The target is a DED domain-containing protein from Bacilli.

Target sequence: MANLKRNMIELVTDVKEGELVTKKYLTPPFIPLTVVYTAIDLISEIEKENKASEKDLIDKLIDFVAKDLYKEQFSKDELINGLHAPDAIGVLQAQIMFIAQGQQSDETKKFLEKKN

Starting antibody Fv, with heavy (H:) and light (L:) chains each numbered sequentially: VH: DVQLQESGPSLVKPSQTLSLTCSVTGDSVQLRSWSWIRKFPGNRLEYMGYVSFLGQTYYNPSLKSRISITRDTSKNQYYLDLNSVTTEDTATYYCANRQLSYWGQGTLVTVSA VL: DIVLTQSPATLSVTPGNSVSLSCRASQSVSKYLHWYQQKSHESPRLLIKYATELVSGIPSRFSGSGSGTDFTLSINSVETEDFGMYFCQQSREFPPTFGGGTKLEIK

Here is the predicted structure of the unmutated complex.
């Protein structure tokens, strides 16, 4: 089972002298179908909800990515504080697209190519 | 509160592309799903399609080859392109959320030579 | 596509009287049927969702009933501000579809 599909997320851990210090995380090497069902349920919940605040919607994305997809390789706080705010929602949504539809991010493809 | 506003030309010639913008305030285009609807003369309403919060698009099969819905999350806007229009595309066009509980004011687009 | 048939096409009523508007679906839509009001030069306004749920801010004189294929919007003691078009809309299947509307006008 070489080359199972994985996705990557890069989180800022520090800013030193105007430069970003980051850490890269990969999804687990094996992701059971139960995670896909959880993602489908989340998508359905978000699609039906029109009264939740923006914060509540972002929190649902954060919870899924940190707990269900990356299996707490980082905390929710590390995720919240490690994403550049203008990009954060798009990054979280791309993680859901990966698990629900098998779409690897361009950043993941570049990262995995360098690991050969 | 959520407000939606359609903008674009009111007159389009046959065979051209009808292009409309929906500007959203009070909510996030990126975090929700958004629709286009049109109302023909004679009070017939037609659901055209939507773009999901994940950026996926879903179109009425009656329009599938002619319609494109896109978004620009940095401007908090989403767009309708309808290709190859005829006089039968004359209608008032509305943007709305996916649940159709918030609507724009509508914009009349006339297709005439 | 699911066809929604609204009747009557026009309904004339004296303010203060009550009315019922009908929407019939070509196949079951369960409770996924919604009602809108549209006045001249205005956007549709959602009144009732899921057949019976009154939307916040809508006067309690509006109510909805039915499930499956037969649905009713009721207006108890019609007020002058209620005149206009009324549409039903199903969300059971994509694409969502609308009824042809009922015009409520002053008698």
């Amino acid at each position: 089972m070489a080359n199972l599909k994985r996705n990557m997320i890069e989180l800022v851990t520090d800013v030193k002298e105007g430069e970003l210090v980051t850490k890269k995380y990969l999804t687990p090497p094996f992701i059971p179908l139960t995670v896909v069902y959880t993602a489908i349920d989340l998508i359905s919940e978000i699609e039906k909800e029109n009264k939740a605040s923006e914060k509540d919607l972002i929190d649902k994305l954060i919870d899924f990515v940190a707990k269900d997809l990356y299996k707490e390789q980082f905390s929710k706080d590390e995720l919240i504080n490690g994403l550049h705010a203008p990009d954060a929602i798009g990054v979280l949504q791309a993680q859901i697209m990966f698990i629900a539809q098998g779409q690897q991010s361009d950043e993941t493809k570049k990262f995995l190519e360098k690991k050969n | 509160d959520v407000q939606l506003q359609e903008s674009g030309p009111s007159l389009v010639k046959p065979s051209q592309t009808l292009s409309l913008t929906c500007s959203v305030t009070g909510d996030s285009v990126q975090l929700r799903s958004w629709s286009w609807i049109r109302k023909f003369p004679g009070n017939r309403l037609e659901y055209m399609g939507y773009v999901s919060f994940l950026g996926q698009t879903y179109y009425n099969p009656s329009l599938k080859s002619r319609i494109s819905i896109t978004r620009d999350t940095s401007k908090n806007q989403y767009y309708l392109d309808l290709n190859s229009v005829t006089t039968e595309d004359t209608a008032t066009y509305y943007c709305a959320n996916r649940q159709l509980s918030y609507w724009g004011q509508g914009t009349l687009v006339t297709v005439s030579a | 596509d699911i066809v929604l048939t609204q009747s009557p096409a026009t309904l004339s009523v004296t303010p203060g009287n009550s009315v019922s508007l009908s929407c019939r679906a070509s196949q079951s839509v369960s409770k996924y049927l919604h009602w809108y009001q549209q006045k001249s030069h205005e956007s549709p306004r959602l009144l009732i969702k899921y057949a019976t749920e009154l939307v916040s801010g809508i006067p309690s004189r509006f109510s909805g009933s039915g499930s499956g294929t037969d649905f009713t919007l009721s207006i108890n003691s019609v007020e002058t501000e209620d005149f206009g078009m009324y549409f039903c809309q199903q969300s059971r299947e994509f694409p969502p579809t609308f009824g042809g509307g009922t015009k409520l006008e002053i008698k």

All structures and binding effects here are model predictions and may differ from what experiments would show.

## Mutant 1

After H:R98->Y, the interface is predicted to be about as stable as in the starting design. In CDR-H3, H:R98 forms a salt bridge with target E47 (residues without a prefix are always the target's). Tyrosine rests against the same glutamate, so ring contact apparently can stand in for the charge pair. The starting design remains the best design so far.

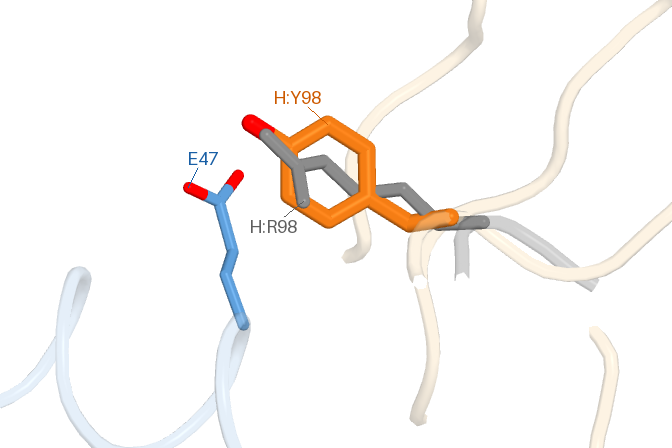
H:R98->Y beside target E47, with the old side chain gray, the new one orange and target residues blue. Each close-up shows one of several predicted models, with close polar atoms joined by dashes; only those that persist from model to model count as bonds in the text.

## Mutant 2

With H:S52->E/H:F53->Y in place, the binder is predicted to bind far worse, and it cannot be placed reliably on the target. In CDR-H2, H:S52 grazes E47, while H:F53 lies against I43, I46 and E47. Glutamate may repel E47, or the tyrosine hydroxyl may be costly to bury among isoleucines. Neither change is kept.

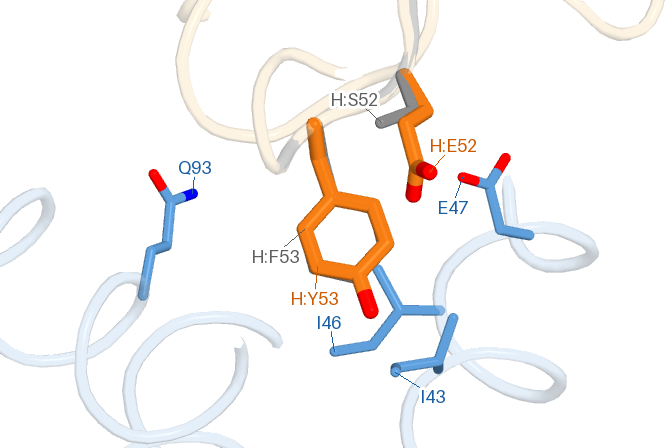
H:S52->E/H:F53->Y laid onto the earlier pose, with target I43, I46, E47 and Q93.

## Mutant 3

Given H:R98->Y/H:Q99->T, the mutant is expected to surpass the best design so far. H:Y98 again rests against E47. Its neighbor H:Q99 touches N50 and hydrogen-bonds to the E47 backbone; the shorter threonine instead touches K48 and N50 and hydrogen-bonds to N50. H:R32 also gains contact with N50 and a bond to the E49 backbone. Since tyrosine alone is neutral, threonine probably supplies the gain, at least alongside it. Both changes carry forward.

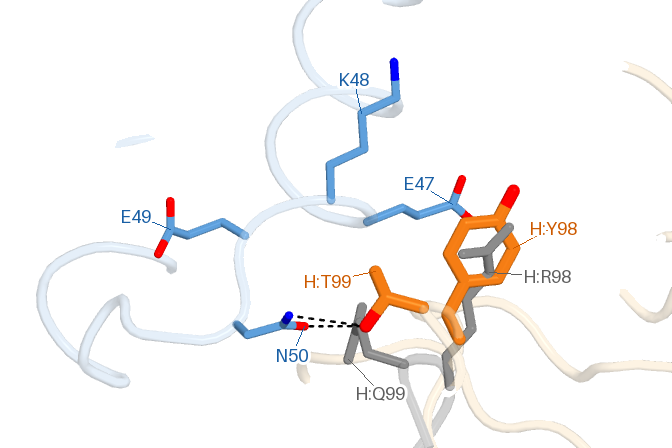
H:R98->Y/H:Q99->T with target E47, K48, E49 and N50.

## Mutant 4

The H:Q30->N/L:Y50->Q pair lowers predicted affinity. In CDR-H1, asparagine keeps the backbone hydrogen bond that H:Q30 makes to Q93 but, one carbon shorter, loses contact with I89. H:S28 and H:R32 also shift their contacts. The CDR-L2 position makes no lasting contact before or after. Losing I89 is a plausible cause, though the changes are not separated, and both are dropped.

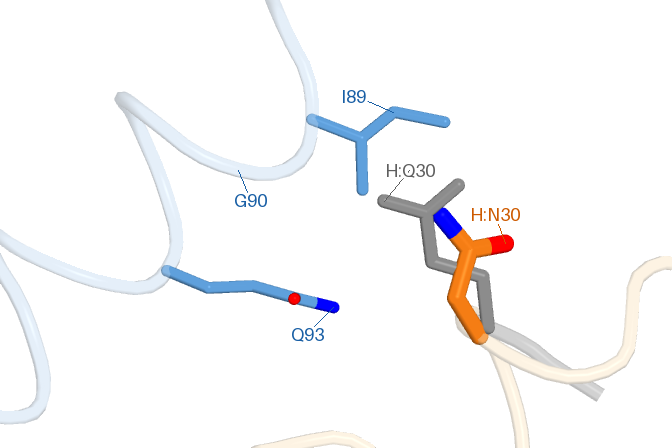
H:Q30->N with target I89, G90 and Q93.

## Mutant 5

If H:L54->E/H:N97->D is introduced, the prediction is severe impairment, with no dependable bound structure. H:L54 in CDR-H2 sits among I43, Q93, I96 and M97, a largely nonpolar patch that would poorly compensate a carboxylate for losing its water. H:N97 in CDR-H3 hydrogen-bonds to N50, and aspartate lacks its donor group. Either could be responsible, and neither stays.

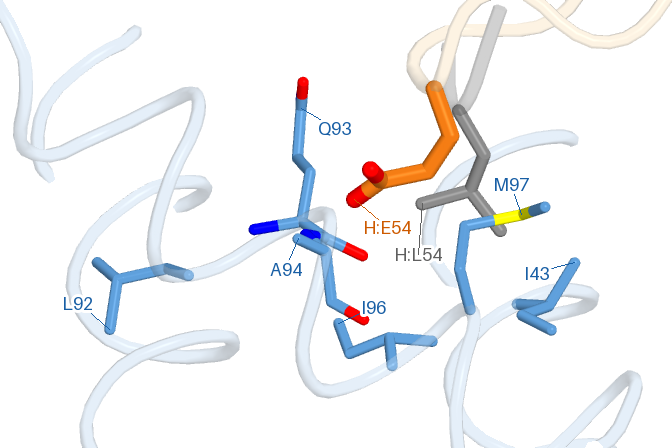
H:L54->E laid onto the earlier pose, with target I43, L92, Q93, A94, I96 and M97.

## Mutant 6

For H:Q30->Y/H:T99->D, the forecast is much weaker binding. The new arrangement is too uncertain to read, so we reason from the old one. Tyrosine puts a bulky ring where H:Q30 meets I89. Aspartate replaces the threonine that bonds to N50 and brings negative charge toward a stretch containing E47 and E49. The pair is discarded.

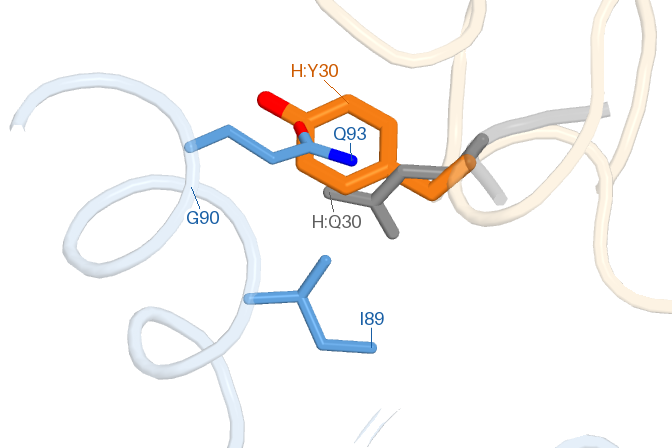
H:Q30->Y beside target I89, G90 and Q93.

## Mutant 7

The modelled interface after H:Y50->H is about as stable as before. This CDR-H2 tyrosine only brushes E47, and the smaller histidine makes no persistent contact. So marginal a contact seems to contribute little. The best design so far remains mutant 3.

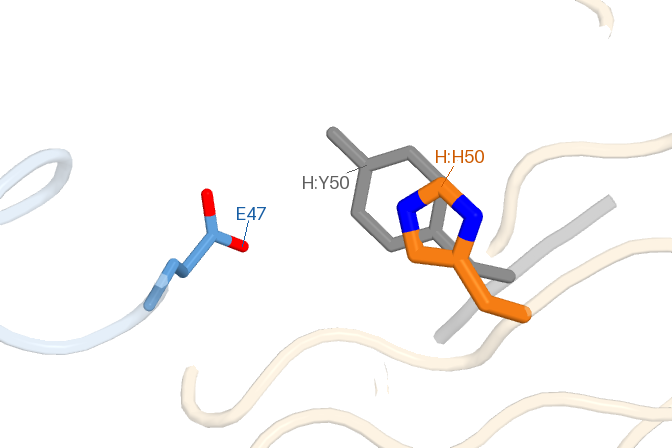
H:Y50->H near target E47.

## Mutant 8

With H:Q30->W/H:R32->F, the binder is expected to bind far worse, and no trustworthy pose emerges. H:R32 in CDR-H1 hydrogen-bonds to the backbone of E49, N50 and A52 and lies along N50 and L57. Phenylalanine cannot make those side-chain bonds, while tryptophan may crowd the space H:Q30 occupies by I89. Their effects cannot be separated, and both are dropped.

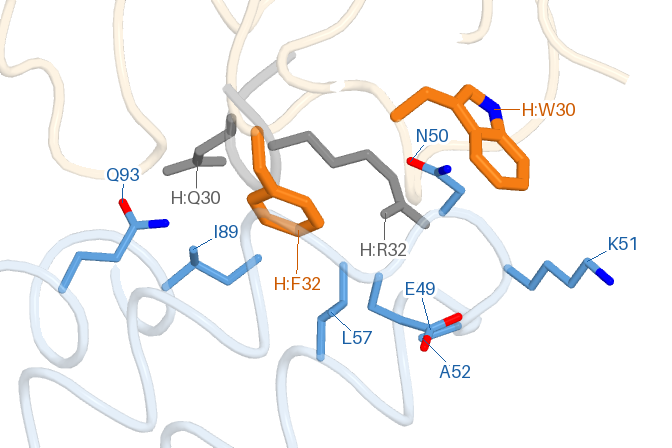
H:Q30->W/H:R32->F laid onto the earlier pose, with target E49, N50, K51, A52, L57, I89 and Q93.

## Mutant 9

Given H:F53->W/H:Y98->Q, the mutant is expected to fall far short of the best design so far. Its position on the target is uncertain. Tryptophan may be too large for the space H:F53 fills against I43, I46 and E47, and glutamine removes the H:Y98 ring from E47. Neither is kept.

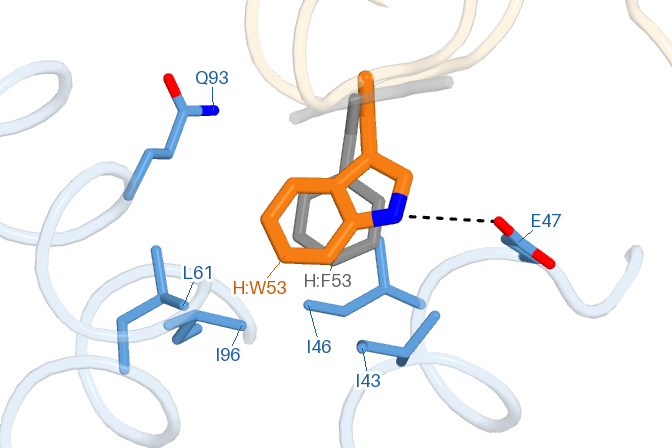
H:F53->W with target I43, I46, E47, L61, Q93 and I96.

## Mutant 10

The L:Y32->D change raises predicted affinity. Neither tyrosine nor aspartate at this CDR-L1 position holds a contact with the target, so the contacts do not explain the gain. An indirect effect on neighboring loops is possible but unproven. This mutant becomes the best design so far.

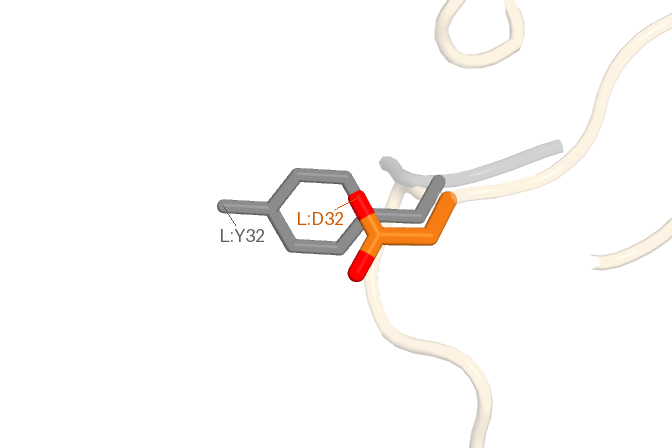
L:Y32->D, with no target residue close enough to draw.

## Mutant 11

If H:D27->H/H:Y50->H is introduced, the prediction is improved binding. H:D27 in CDR-H1 holds a negative charge close to E54; histidine removes it and lightly touches N50 and E54. H:H50 again makes no lasting contact. Elsewhere, H:Q56 gains contact with Q101, H:S28 trades packing against E54 for a backbone hydrogen bond, and H:R32 loses its bond to the N50 backbone.

Because H:Y50->H alone is neutral on an earlier background, relief of repulsion at H:27 is the likelier cause. Both changes carry forward.

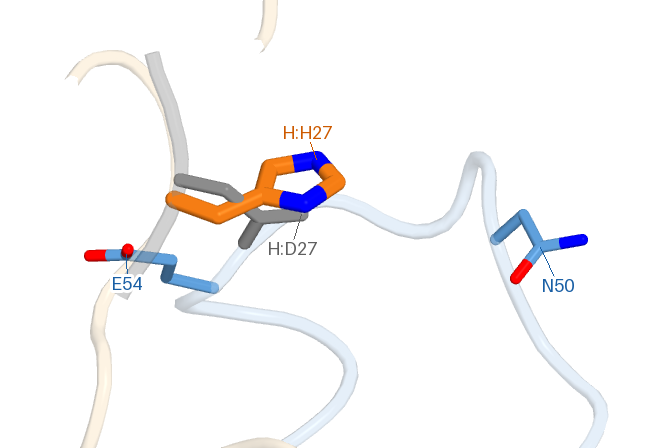
H:D27->H with target N50 and E54.

## Mutant 12

For H:Y98->F, the forecast is essentially unchanged binding. Phenylalanine lies against E47 just as tyrosine does, suggesting that the hydroxyl adds little. Compare arginine, which also matches tyrosine here: this position seems to accept several large side chains. Tyrosine stays.

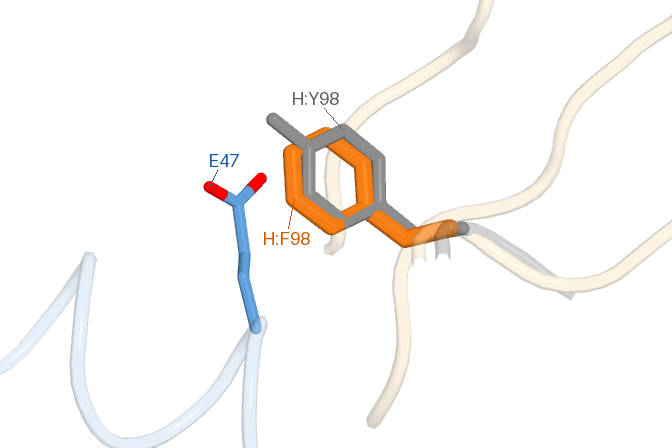
H:Y98->F beside target E47.

## Mutant 13

After H:R32->Q, the interface is predicted to be far less stable. Arginine hydrogen-bonds to the backbone of E49 and A52 while lying along N50 and L57. Glutamine bonds to the backbone of I46 and E49 but loses A52, N50 and L57. This single change suggests that hydrogen bonding alone is insufficient: arginine's reach and charged, multi-donor tip probably suit this target loop. Arginine is retained.

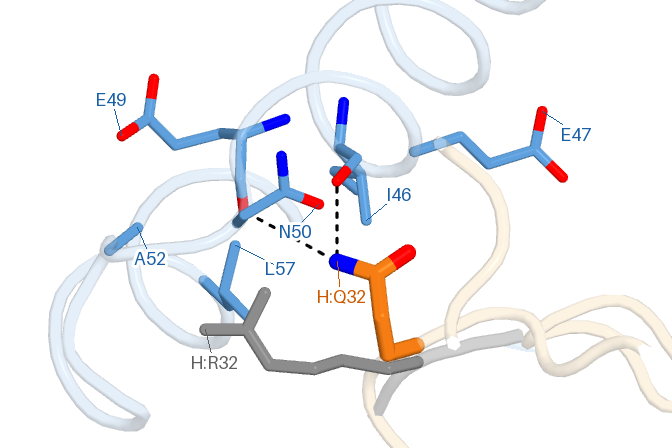
H:R32->Q with target I46, E47, E49, N50, A52 and L57.

## Mutant 14

With H:S28->Y/H:F53->P in place, the binder is predicted to bind much worse, and its pose is unresolved. Tyrosine adds bulk in CDR-H1, where H:S28 makes a backbone hydrogen bond to E54. Proline removes the H:F53 ring from I43, I46, E47 and Q93, and may distort the backbone that bonds to Q93. Either could do the damage, and both are dropped.

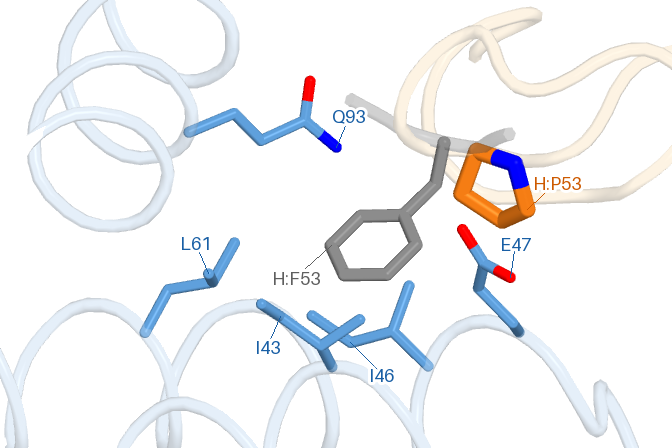
H:F53->P with target I43, I46, E47, L61 and Q93.

## Mutant 15

Given H:Q56->K/H:Y102->M, the mutant is expected to fall short of the best design so far. H:Q56 in CDR-H2 touches M97 and Q101 and hydrogen-bonds to the latter; lysine keeps none of this. Methionine loses the faint contact of H:Y102, in CDR-H3, with N50. Gains by H:H27 at E54 and H:R32 at N50 apparently do not compensate. Losing the glutamine contacts is the likelier cause, and neither change stays.

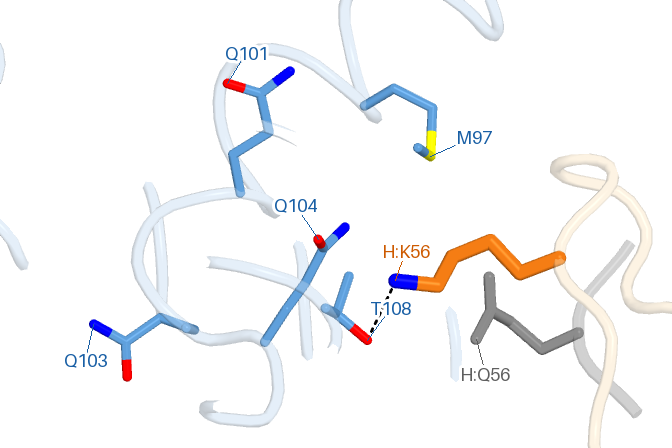
H:Q56->K with target M97, Q101, Q103, Q104 and T108.

## Mutant 16

The H:S28->G/H:S33->Y pair, both in CDR-H1, sharply lowers predicted affinity. Glycine preserves the backbone bond to E54. Tyrosine still touches E47 but loses the hydrogen bond H:S33 makes to it. In CDR-H2, H:F53 shifts from E47 to I96, H:L54 leaves I43, and H:Q56 loses packing against Q101. The large ring may displace that loop, though added flexibility from glycine could contribute. Both are discarded.

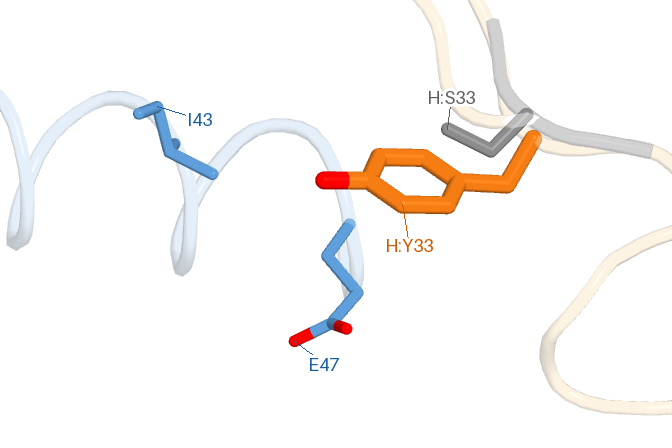
H:S33->Y with target I43 and E47.

## Mutant 17

If H:Q30->Y is introduced alone, the prediction is impaired binding. Tyrosine retains the I89 contact and the backbone bond to Q93, and even adds contact with G90, so the contacts do not explain the loss. It is milder than in mutant 6, hinting that H:T99->D contributes there, although the backgrounds differ. Glutamine stays.

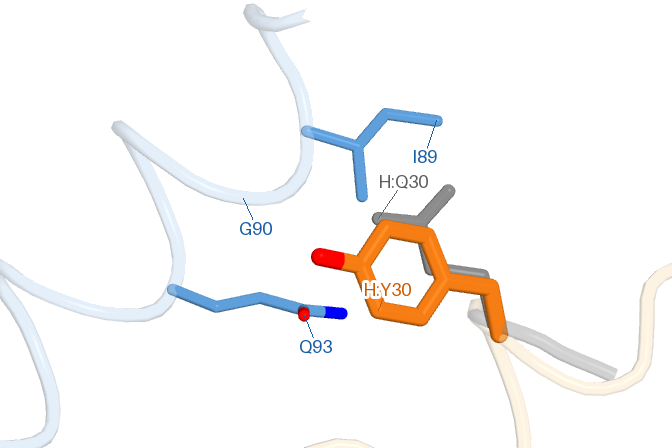
H:Q30->Y with target I89, G90 and Q93.

## Mutant 18

For L:F94->W, the forecast is about the same binding. Neither ring at this CDR-L3 position maintains contact with the target, so the extra aromatic surface apparently has nothing to engage. Phenylalanine stays.

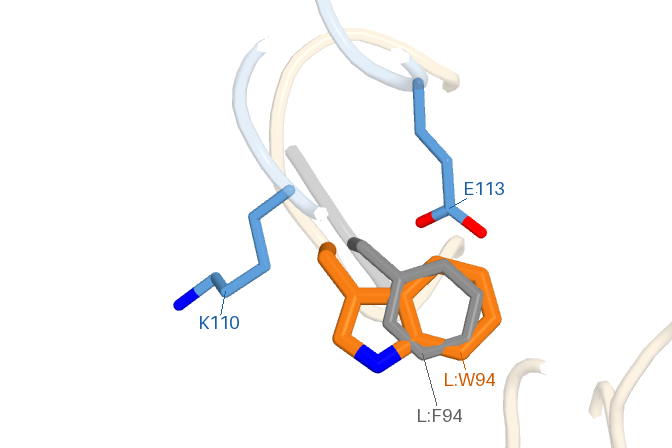
L:F94->W, with the old binder laid onto the new pose and target K110 and E113 drawn.

## The final design and the target's preferences

The best design overall is mutant 11, carrying H:D27->H/H:Y50->H/H:R98->Y/H:Q99->T/L:Y32->D. It is predicted to bind far better than the starting design, through a confidently modelled interface.

Final sequence: VH: DVQLQESGPSLVKPSQTLSLTCSVTGHSVQLRSWSWIRKFPGNRLEYMGHVSFLGQTYYNPSLKSRISITRDTSKNQYYLDLNSVTTEDTATYYCANYTLSYWGQGTLVTVSA VL: DIVLTQSPATLSVTPGNSVSLSCRASQSVSKDLHWYQQKSHESPRLLIKYATELVSGIPSRFSGSGSGTDFTLSINSVETEDFGMYFCQQSREFPPTFGGGTKLEIK

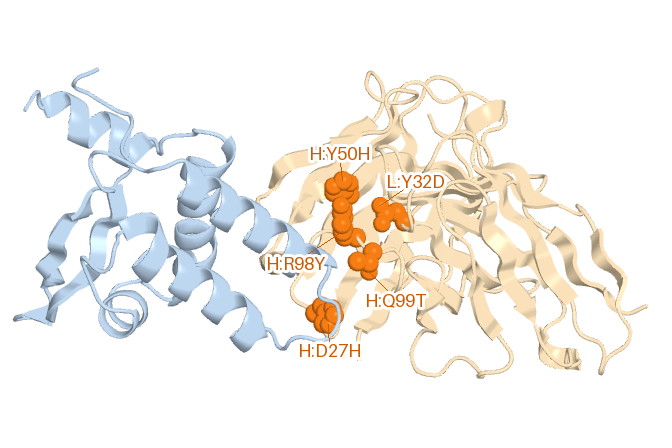
The whole final complex, with the target pale blue, the binder pale orange and side chains that differ from the start as orange spheres.

The predictions favor an interface carried by the heavy chain. Against the target's helices, they favor nonpolar side chains: H:F53 at I43 and I46, H:L54 at I43, I96 and M97, and the untested H:L31 at I58 and I89. Glutamines flank these, H:Q30 at I89 and Q93 and H:Q56 at M97 and Q101.

Around E47 and the following loop, they favor well-placed hydrogen bonds. Arginine at H:32 has the clearest support, joined by a small hydroxyl-bearing residue at H:33 for E47, and by H:T99, H:N97 and H:S101 for N50. H:98 accepts either tyrosine or phenylalanine and needs no salt bridge. Aspartate at L:32 is favored for reasons the contacts do not reveal.

The predictions argue against negative charge near E54, shortening H:R32 and putting tyrosine at H:30. More tentatively, because the evidence comes from paired changes, they discourage acids at H:52, H:54, H:97 and H:99, bulk at H:33, and replacing H:F53 or H:Q56.